How does an antibody grip a surface where greasy side chains lie right beside charges of both signs? This site on colicin type 7 (Cja) combines loops rich in aromatic residues and proline with strands carrying aspartate, lysine and arginine. A binder has to cover nonpolar surface without leaving buried polar groups short of partners.

Target sequence: MATVQAWAPPLFWGPWVDLMGHTGSSNVYTVSFETESETPSSFDVEIEFATETHTQNIYTQGPGNYQIMGSGAGTDRIRFKSHSIGQVIKVEF

Starting antibody Fv, heavy (VH) and light (VL): VH: QVQLVESGGGVVRPGRSLRLSCAASGFTIIDYIMNWVRQAPGKGLEWVAYIIDKSSYTYYRDSVKGRFTISRDDSKNTLYLQMNSLRTEDTAVYYCARRDVLDPDEDFDDKLGDVWGLGTTVTVSS VL: DIVMTQSPLSLSVTPGEPASISCRSSQSLSDGPDYNFLDWYLQKPGHSPQLLIYLGSYRASGVPDRFSGSGSGTEYTLKISRVEAEDVGVYYCMQIVRPPWTFGQGTKLEIK

Co-folded model of the target and the binder:
Amino acid sequence: MATVQAWAPPLFWGPWVDLMGHTGSSNVYTVSFETESETPSSFDVEIEFATETHTQNIYTQGPGNYQIMGSGAGTDRIRFKSHSIGQVIKVEF
Amino acid sequence: QVQLVESGGGVVRPGRSLRLSCAASGFTIIDYIMNWVRQAPGKGLEWVAYIIDKSSYTYYRDSVKGRFTISRDDSKNTLYLQMNSLRTEDTAVYYCARRDVLDPDEDFDDKLGDVWGLGTTVTVSS
Amino acid sequence: DIVMTQSPLSLSVTPGEPASISCRSSQSLSDGPDYNFLDWYLQKPGHSPQLLIYLGSYRASGVPDRFSGSGSGTEYTLKISRVEAEDVGVYYCMQIVRPPWTFGQGTKLEIK
């Protein structure tokens, strides 16, 4: 289990963060999102797969566990967009 | 042609309701942050509410929260503002506005645009 | 709510001369690396508002390069290097770092 932090800016996409320690092999894997602030905790997620140009989007209402459809070997990367205020997302994978 | 056209304004007494519509053409509203912004006669701009692209998360200024509801009908490509329990201080021209969602992987200059309608006038008077 | 304060509230400029409008916020509009969550709008007489500058310093689509924005934290400036007749109207700053999004009170620009 690895952990990274990512910034979710207000209403636009934040920078990409590498999911270091996960090597995709076209396997489904789970990510867990938690916020430092109790509220508001609403954001969108985009995942770019290391070996392909397609993405997976999660239009969430808040923290939780989500299944990711891995696309191959390599380090996938993730970014966030907050629905209100800027916040830091703790990602466990 | 990208366009927003508001309708549904009028003259009503306090306590009554109106529903504003904003018909969009030339783009799909679910892909953008959609806003209502109002301007009282002779006054500055005041943001009212937004609805987020895709997720439909909504946010309201405090003075309208609980009275106004922003929504959209994606099949009609139309944004709405349901205004209940209207007050005289709600008197304004109401604009519908589109905001592009930025992607930080792109050069920012000349990337973001906005689209505004011409406005629809709401007058609340006794 | 974040209060946005513009100055001056009115200015009269000779065509071809520069103009400068200030916007001060009650809280920092900076968040994340190199981002300032402050927009500038122009409302020409009888028209809807139009975006000029976003994120403090980026020109919106179709905006001439005589318009520039600068600043960080709580202090921001819109500059027009050479005012033209088409630039008349009311200029607003708006913060988008934290809802509710809030505008300054406006700066009316006239030609002298």

Every structure and change in binding described here is a computational prediction, not an observation. Residues are numbered sequentially along each chain, not by an antibody scheme. Each mutant is made from the running best, initially the starting design, and compared with it.

## Heavy Y59P

What does proline do in heavy CDR2? Heavy Y59P ranks far worse and is dropped. The tyrosine has no stable contact with the target, and the mutant cannot be placed reliably, so contacts do not explain the result. Proline restricts the backbone and lacks an amide hydrogen, which may disturb the loop's support.

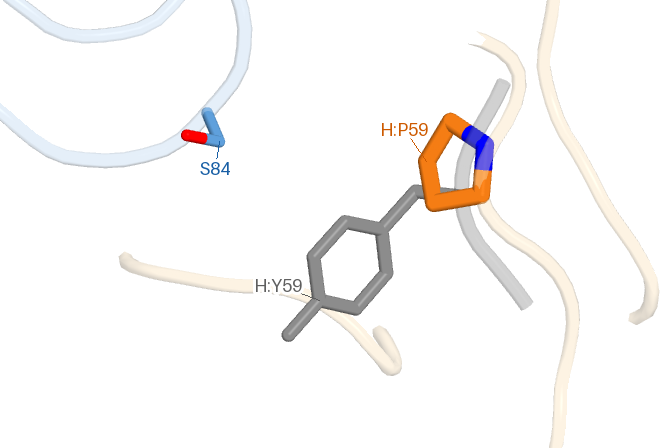
Heavy Y59P near target S84, with the old side chain gray, the new one orange and the target blue. Dashes in these pictures mark polar contacts in a single prediction; the text counts only contacts that most of the models share.

## Heavy P104E, light P99G

What if each CDR3 gives up a proline? Heavy P104E with light P99G comes out behind in the prediction, and neither is kept. Beforehand, heavy P104 rests on target W13 and light P99 on target S84. The mutant's binding position is uncertain. Looser loops could be responsible, but neither mutation can be singled out.

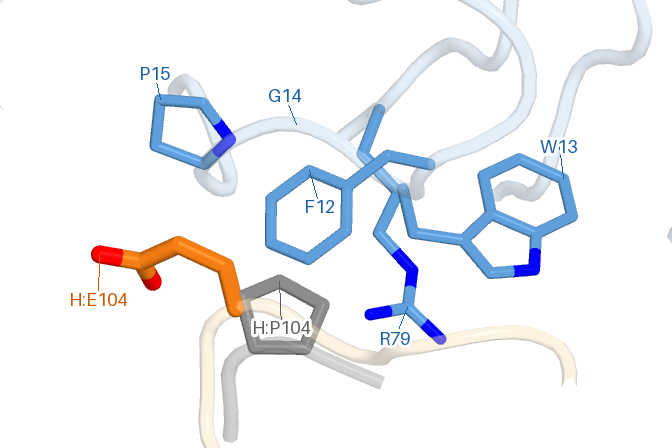
Heavy P104E with target F12, W13, G14, P15 and R79.

## Heavy I52T, heavy L102Y

How does the interface take two new hydroxyl groups? Heavy I52T with heavy L102Y ranks better and becomes the running best. In CDR2, heavy I52 lies against target H83, whereas threonine only grazes target L11 and H83. In CDR3, the tyrosine preserves leucine's packing against target F12 and adds a backbone-to-backbone hydrogen bond with target W13. Heavy S55 also gains a hydrogen bond to target D44. These bonds plausibly help, although neither uses a new hydroxyl.

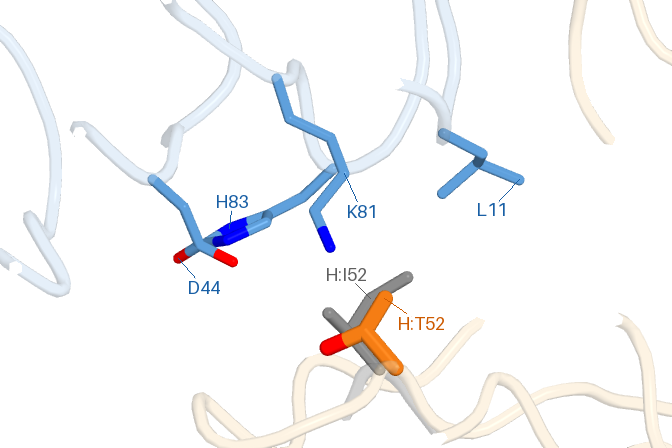
Heavy I52T among target L11, D44, K81 and H83.

## Heavy Y57H

Does a smaller, more polar ring matter in heavy CDR2? Heavy Y57H ranks about the same and is not adopted. Like tyrosine, histidine sits against target H83, and it adds hydrogen bonds to target S42 and H83, while heavy S55 meets target Y59. The new bonds may only repay the cost of taking polar groups out of water.

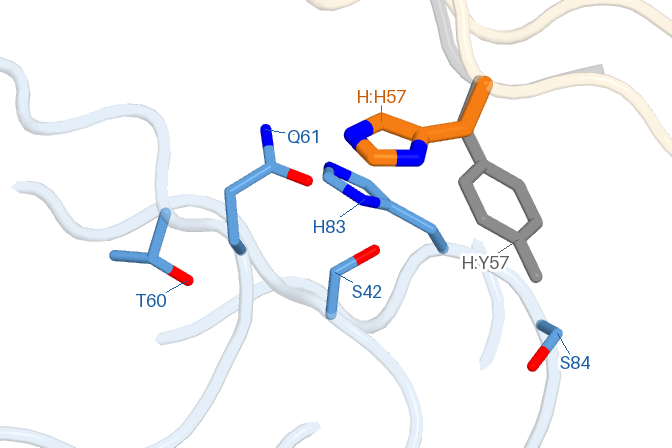
Heavy Y57H near target S42, H83 and S84.

## Heavy Y57S, heavy P104E

What about serine there, together with glutamate in heavy CDR3? With heavy Y57S and heavy P104E, the modelled interface improves, and both carry forward. Serine keeps the packing against target H83 and adds a hydrogen bond to it, and heavy S55 gains contact with target Y59. Heavy P104 by now only brushes target W13, whereas glutamate lies against target F12, G14 and P15 and bonds to W13 backbone to backbone.

Removing proline frees an amide hydrogen, which may suit pairing with this target loop. Yet heavy P104E also appears in an earlier mutant that falls behind, so the credit belongs to the pair in this background.

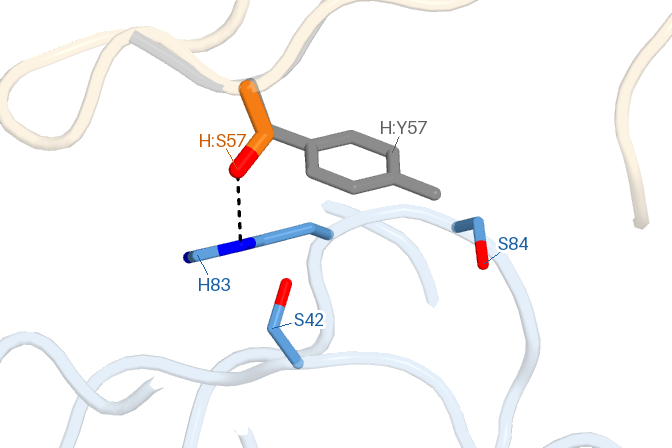
Heavy Y57S beside target S42, H83 and S84.

## Heavy S55W, heavy V101W

What follows from placing tryptophan in two heavy loops? Heavy S55W with heavy V101W comes out far behind in the prediction and is discarded. In the running best, heavy S55 hydrogen-bonds to target D44 and H83 and touches target Y59, while heavy V101 leans on target K81. No dependable arrangement emerges for the mutant. Crowding of this polar patch is one possible cause.

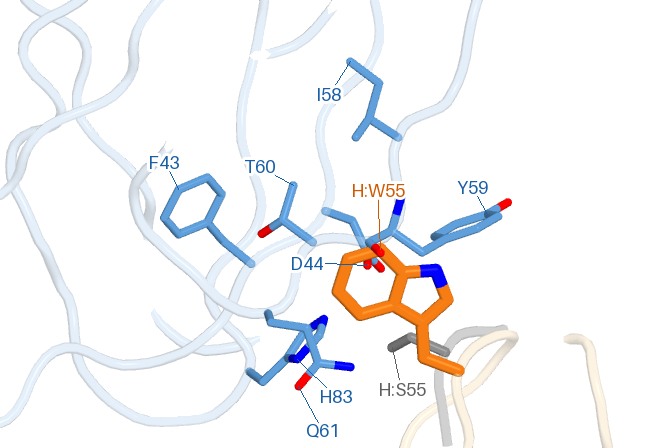
Heavy S55W, laid onto the earlier design's pose, with target D44, Y59 and H83.

## Heavy D53L, light V97T

What if one position loses its charge while another gains polarity? Heavy D53L with light V97T ranks far worse, leaving the running best unchanged. Heavy D53, in CDR2, sits near the like charge of target D44 but forms a salt bridge with target K81. Light V97, in CDR3, skims target P10, S84 and I85. The mutant's placement is unresolved. Losing the bridge may outweigh any relief from repulsion, though the threonine could contribute.

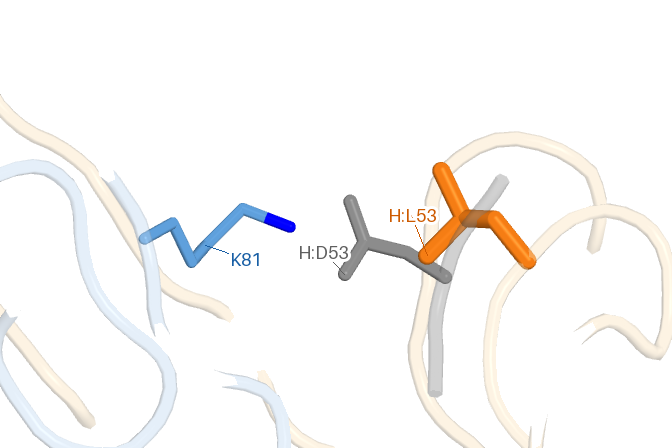
Heavy D53L, superimposed on the earlier design's pose, beside target K81.

## Heavy Y50F, heavy T52V

What happens when heavy CDR2 sheds two hydroxyls but keeps similar shapes? The modelled interface deteriorates sharply with heavy Y50F and heavy T52V, and both are dropped. Phenylalanine still covers target L11 and valine still meets target H83, but the tyrosine's hydrogen bond to the H83 backbone disappears. Heavy S55 also trades its contacts with target D44, Y59 and H83 for a bond to target T60. Packing alone appears unable to replace this polar network.

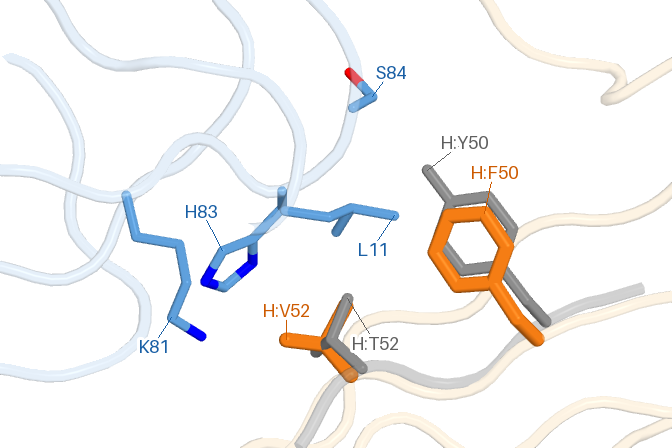
Heavy Y50F and heavy T52V with target L11, K81, H83 and S84.

## Heavy D53E, heavy S55W

How does the same loop respond to larger side chains? Heavy D53E with heavy S55W ranks far worse and is set aside. Glutamate retains both the bridge to target K81 and the closeness to target D44. Tryptophan holds none of serine's contacts with target D44, Y59 and H83, and light F37 loses target W7. Both mutants containing heavy S55W fall far behind, suggesting a preference for serine, although neither isolates it.

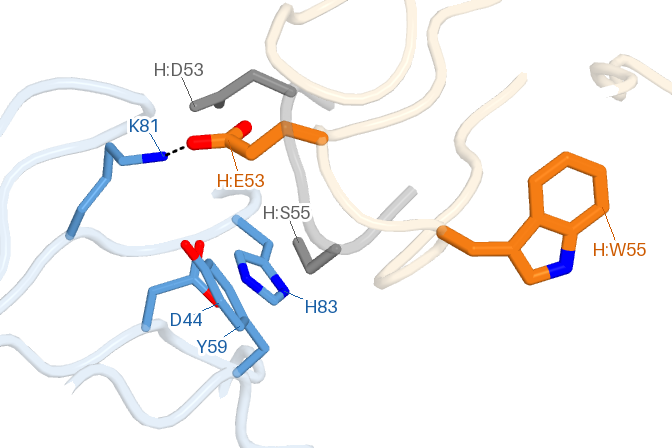
Heavy S55W and heavy D53E with target D44, Y59, K81 and H83.

## Light Y35R, light P99G

What do arginine in light CDR1 and glycine in light CDR3 bring? Light Y35R with light P99G lands far behind in the prediction and is not kept. The original tyrosine lies against target W7 and F12, and the proline against target S84. The mutant yields no trustworthy geometry. A charge may suit the aromatic patch poorly, and glycine may loosen its loop.

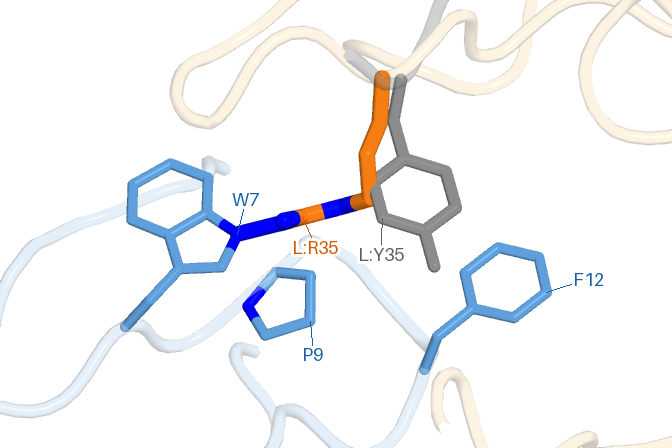
Light Y35R near target W7, P9 and F12.

## Light F37Y

What does a single added hydroxyl do in light CDR1? Light F37Y ranks worse, so phenylalanine stays. The original ring contacts target W7, P10 and F12. Tyrosine keeps P10 and F12 but loses W7, and heavy S55 separates from target Y59. The hydroxyl may shift how the ring sits in these nonpolar surroundings.

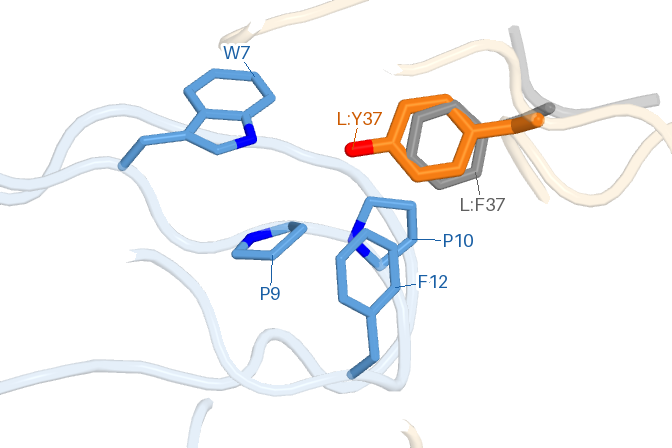
Light F37Y with target W7, P9, P10 and F12.

## Light F37L

And leucine at the same position? Light F37L comes out behind in the prediction and is also dropped. It too retains target P10 and F12 while losing W7. Since both a smaller nonpolar residue and a more polar ring fall short, phenylalanine's particular shape probably matters.

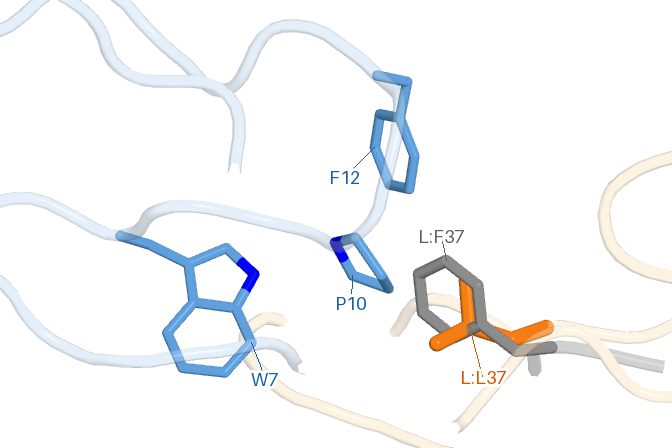
Light F37L beside target W7, P10 and F12.

## Heavy V101G, light Y35W

What comes of shrinking one side chain and enlarging another? With heavy V101G and light Y35W, the modelled interface deteriorates, and the running best stands. Tryptophan keeps tyrosine's contacts with target W7 and F12 and adds P9. Glycine gives up valine's packing against target K81 and scarcely reaches target F12, while heavy S55 loses target D44 and Y59. The heavy chain's losses may outweigh the added contact, but tryptophan's own effect is unknown.

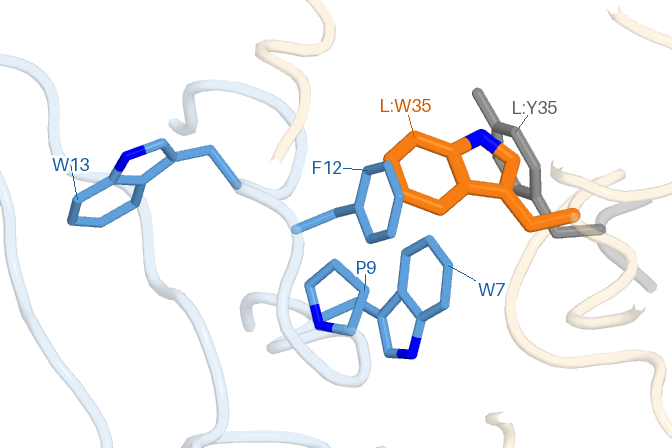
Light Y35W with target W7, P9, F12 and W13.

## Light G32M

What if a glycine in light CDR1 acquires a long side chain? Light G32M comes out ahead in the prediction and becomes the running best. Glycine hardly meets target W7, whereas methionine settles against target P9 and F12. Its flexible, nonpolar chain plausibly moulds to those rings.

The neighbours adjust too. Light D31 gains packing against target P10, and light L55 against target F12. Light P33 and Y35 let go of target W7, and heavy E104 of target P15, so the gain seems to be the net result of repacking.

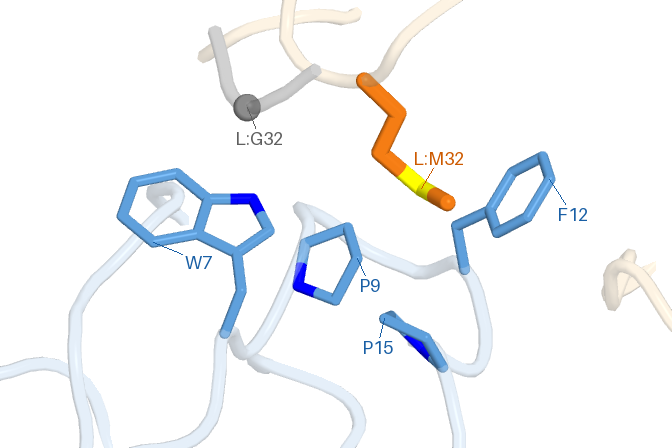
Light G32M among target W7, P9, F12 and P15.

## Light D31F, light W101V

How does adding a ring to light CDR1 while removing one from light CDR3 play out? Light D31F with light W101V ranks worse, and neither carries forward. Aspartate hydrogen-bonds to target W7 and lies against W7 and P10, while phenylalanine keeps only the W7 packing. Tryptophan reaches target L11, but the shorter valine finds no lasting partner. Either loss could account for the result.

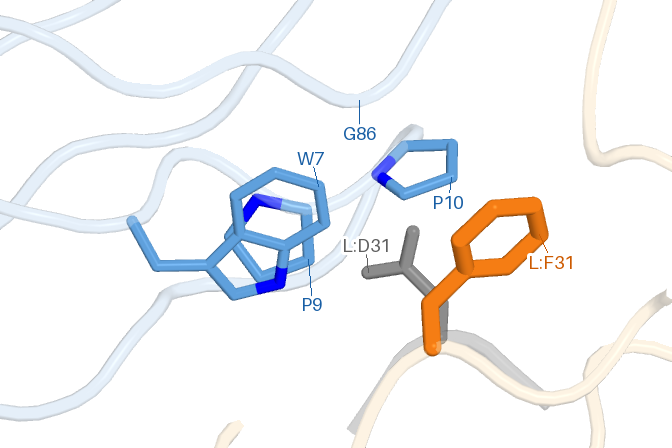
Light D31F near target W7, P9, P10 and G86.

## Heavy Y50N, light W101M

What happens when two aromatic neighbours of target L11 are replaced together? Heavy Y50N with light W101M comes out far behind in the prediction and is discarded. Both original rings press against L11, and heavy Y50 also bonds to the backbone of target H83. The mutant's contacts are too uncertain to read, but the smaller residues probably cover the leucine less well.

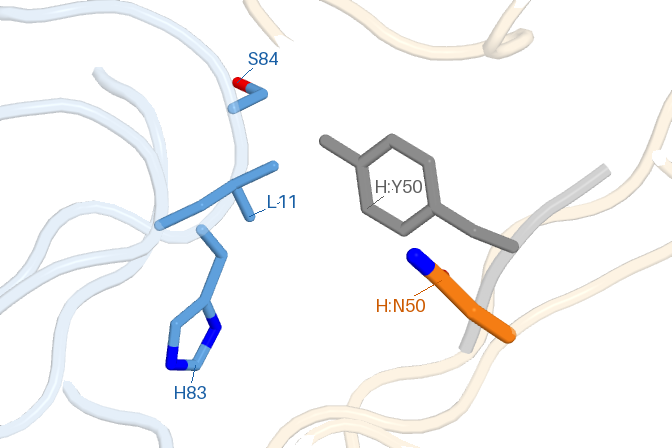
Heavy Y50N with target L11, H83 and S84.

## Light R98N

How does a short amide compare with arginine in light CDR3? Light R98N ranks worse, so arginine remains. Arginine lies against target I85, which asparagine only just reaches. Because isoleucine is uncharged, arginine's long carbon chain may matter more here than its charge.

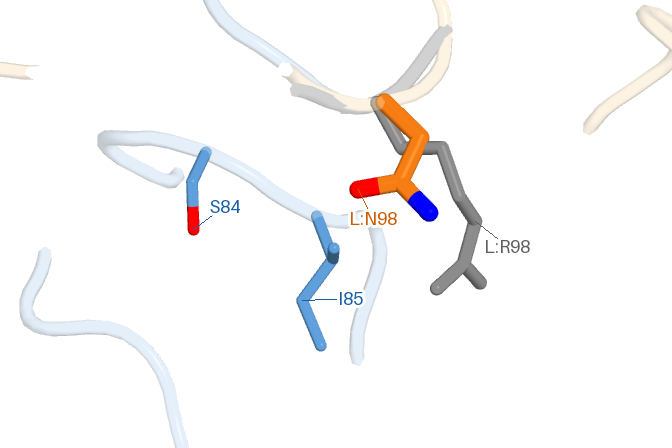
Light R98N beside target S84 and I85.

## The resulting design

The overall best carries heavy I52T, Y57S, L102Y and P104E, plus light G32M. It ranks far better than the starting design, and its interface is predicted with moderate confidence.

Its sequence: VH: QVQLVESGGGVVRPGRSLRLSCAASGFTIIDYIMNWVRQAPGKGLEWVAYITDKSSSTYYRDSVKGRFTISRDDSKNTLYLQMNSLRTEDTAVYYCARRDVYDEDEDFDDKLGDVWGLGTTVTVSS VL: DIVMTQSPLSLSVTPGEPASISCRSSQSLSDMPDYNFLDWYLQKPGHSPQLLIYLGSYRASGVPDRFSGSGSGTEYTLKISRVEAEDVGVYYCMQIVRPPWTFGQGTKLEIK

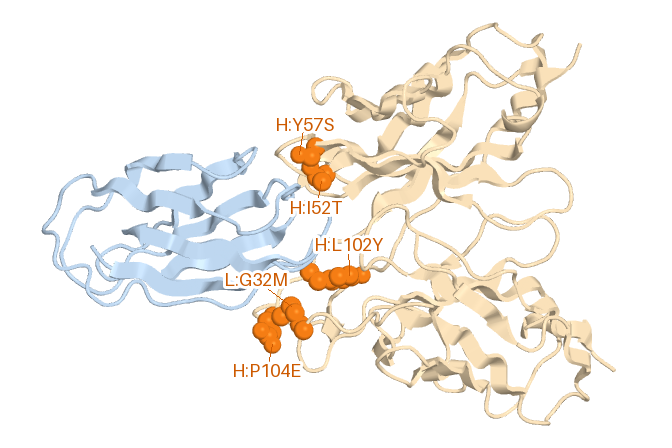
The whole final complex, with the target pale blue, the binder pale orange and side chains that differ from the start as orange spheres.

Over target W7, P9, P10 and F12, the predictions favor well-fitted nonpolar and aromatic side chains: light M32, Y35 and F37, with light D31 supplying a hydrogen bond to W7. Heavy Y102 joins the packing around target F12 and pairs with the backbone of target W13. Heavy E104 is less clearly needed, since it has no firm contact in the final model. Target L11 appears best served by the large rings of heavy Y50 and light W101, and target I85 and S84 by the long light R98 and rigid light P99.

Around target S42, D44 and H83, the predictions favor the hydroxyl of heavy Y50 and small polar residues at heavy 52, 55 and 57. Heavy D53 and the unvaried heavy D103 form salt bridges with target K81 and R79 respectively, and heavy V101 gives K81 a modest nonpolar neighbour.

The predictions weigh against proline at heavy 59, tyrosine or leucine at light 37, and asparagine at light 98. With less certainty, because the mutations come in pairs, they also discourage bulk at heavy 55, extremes of size at heavy 101, positive charge at light 35, glycine at light 99, removing the rings around target L11, and stripping heavy CDR2 of its hydrogen bonds or salt bridge.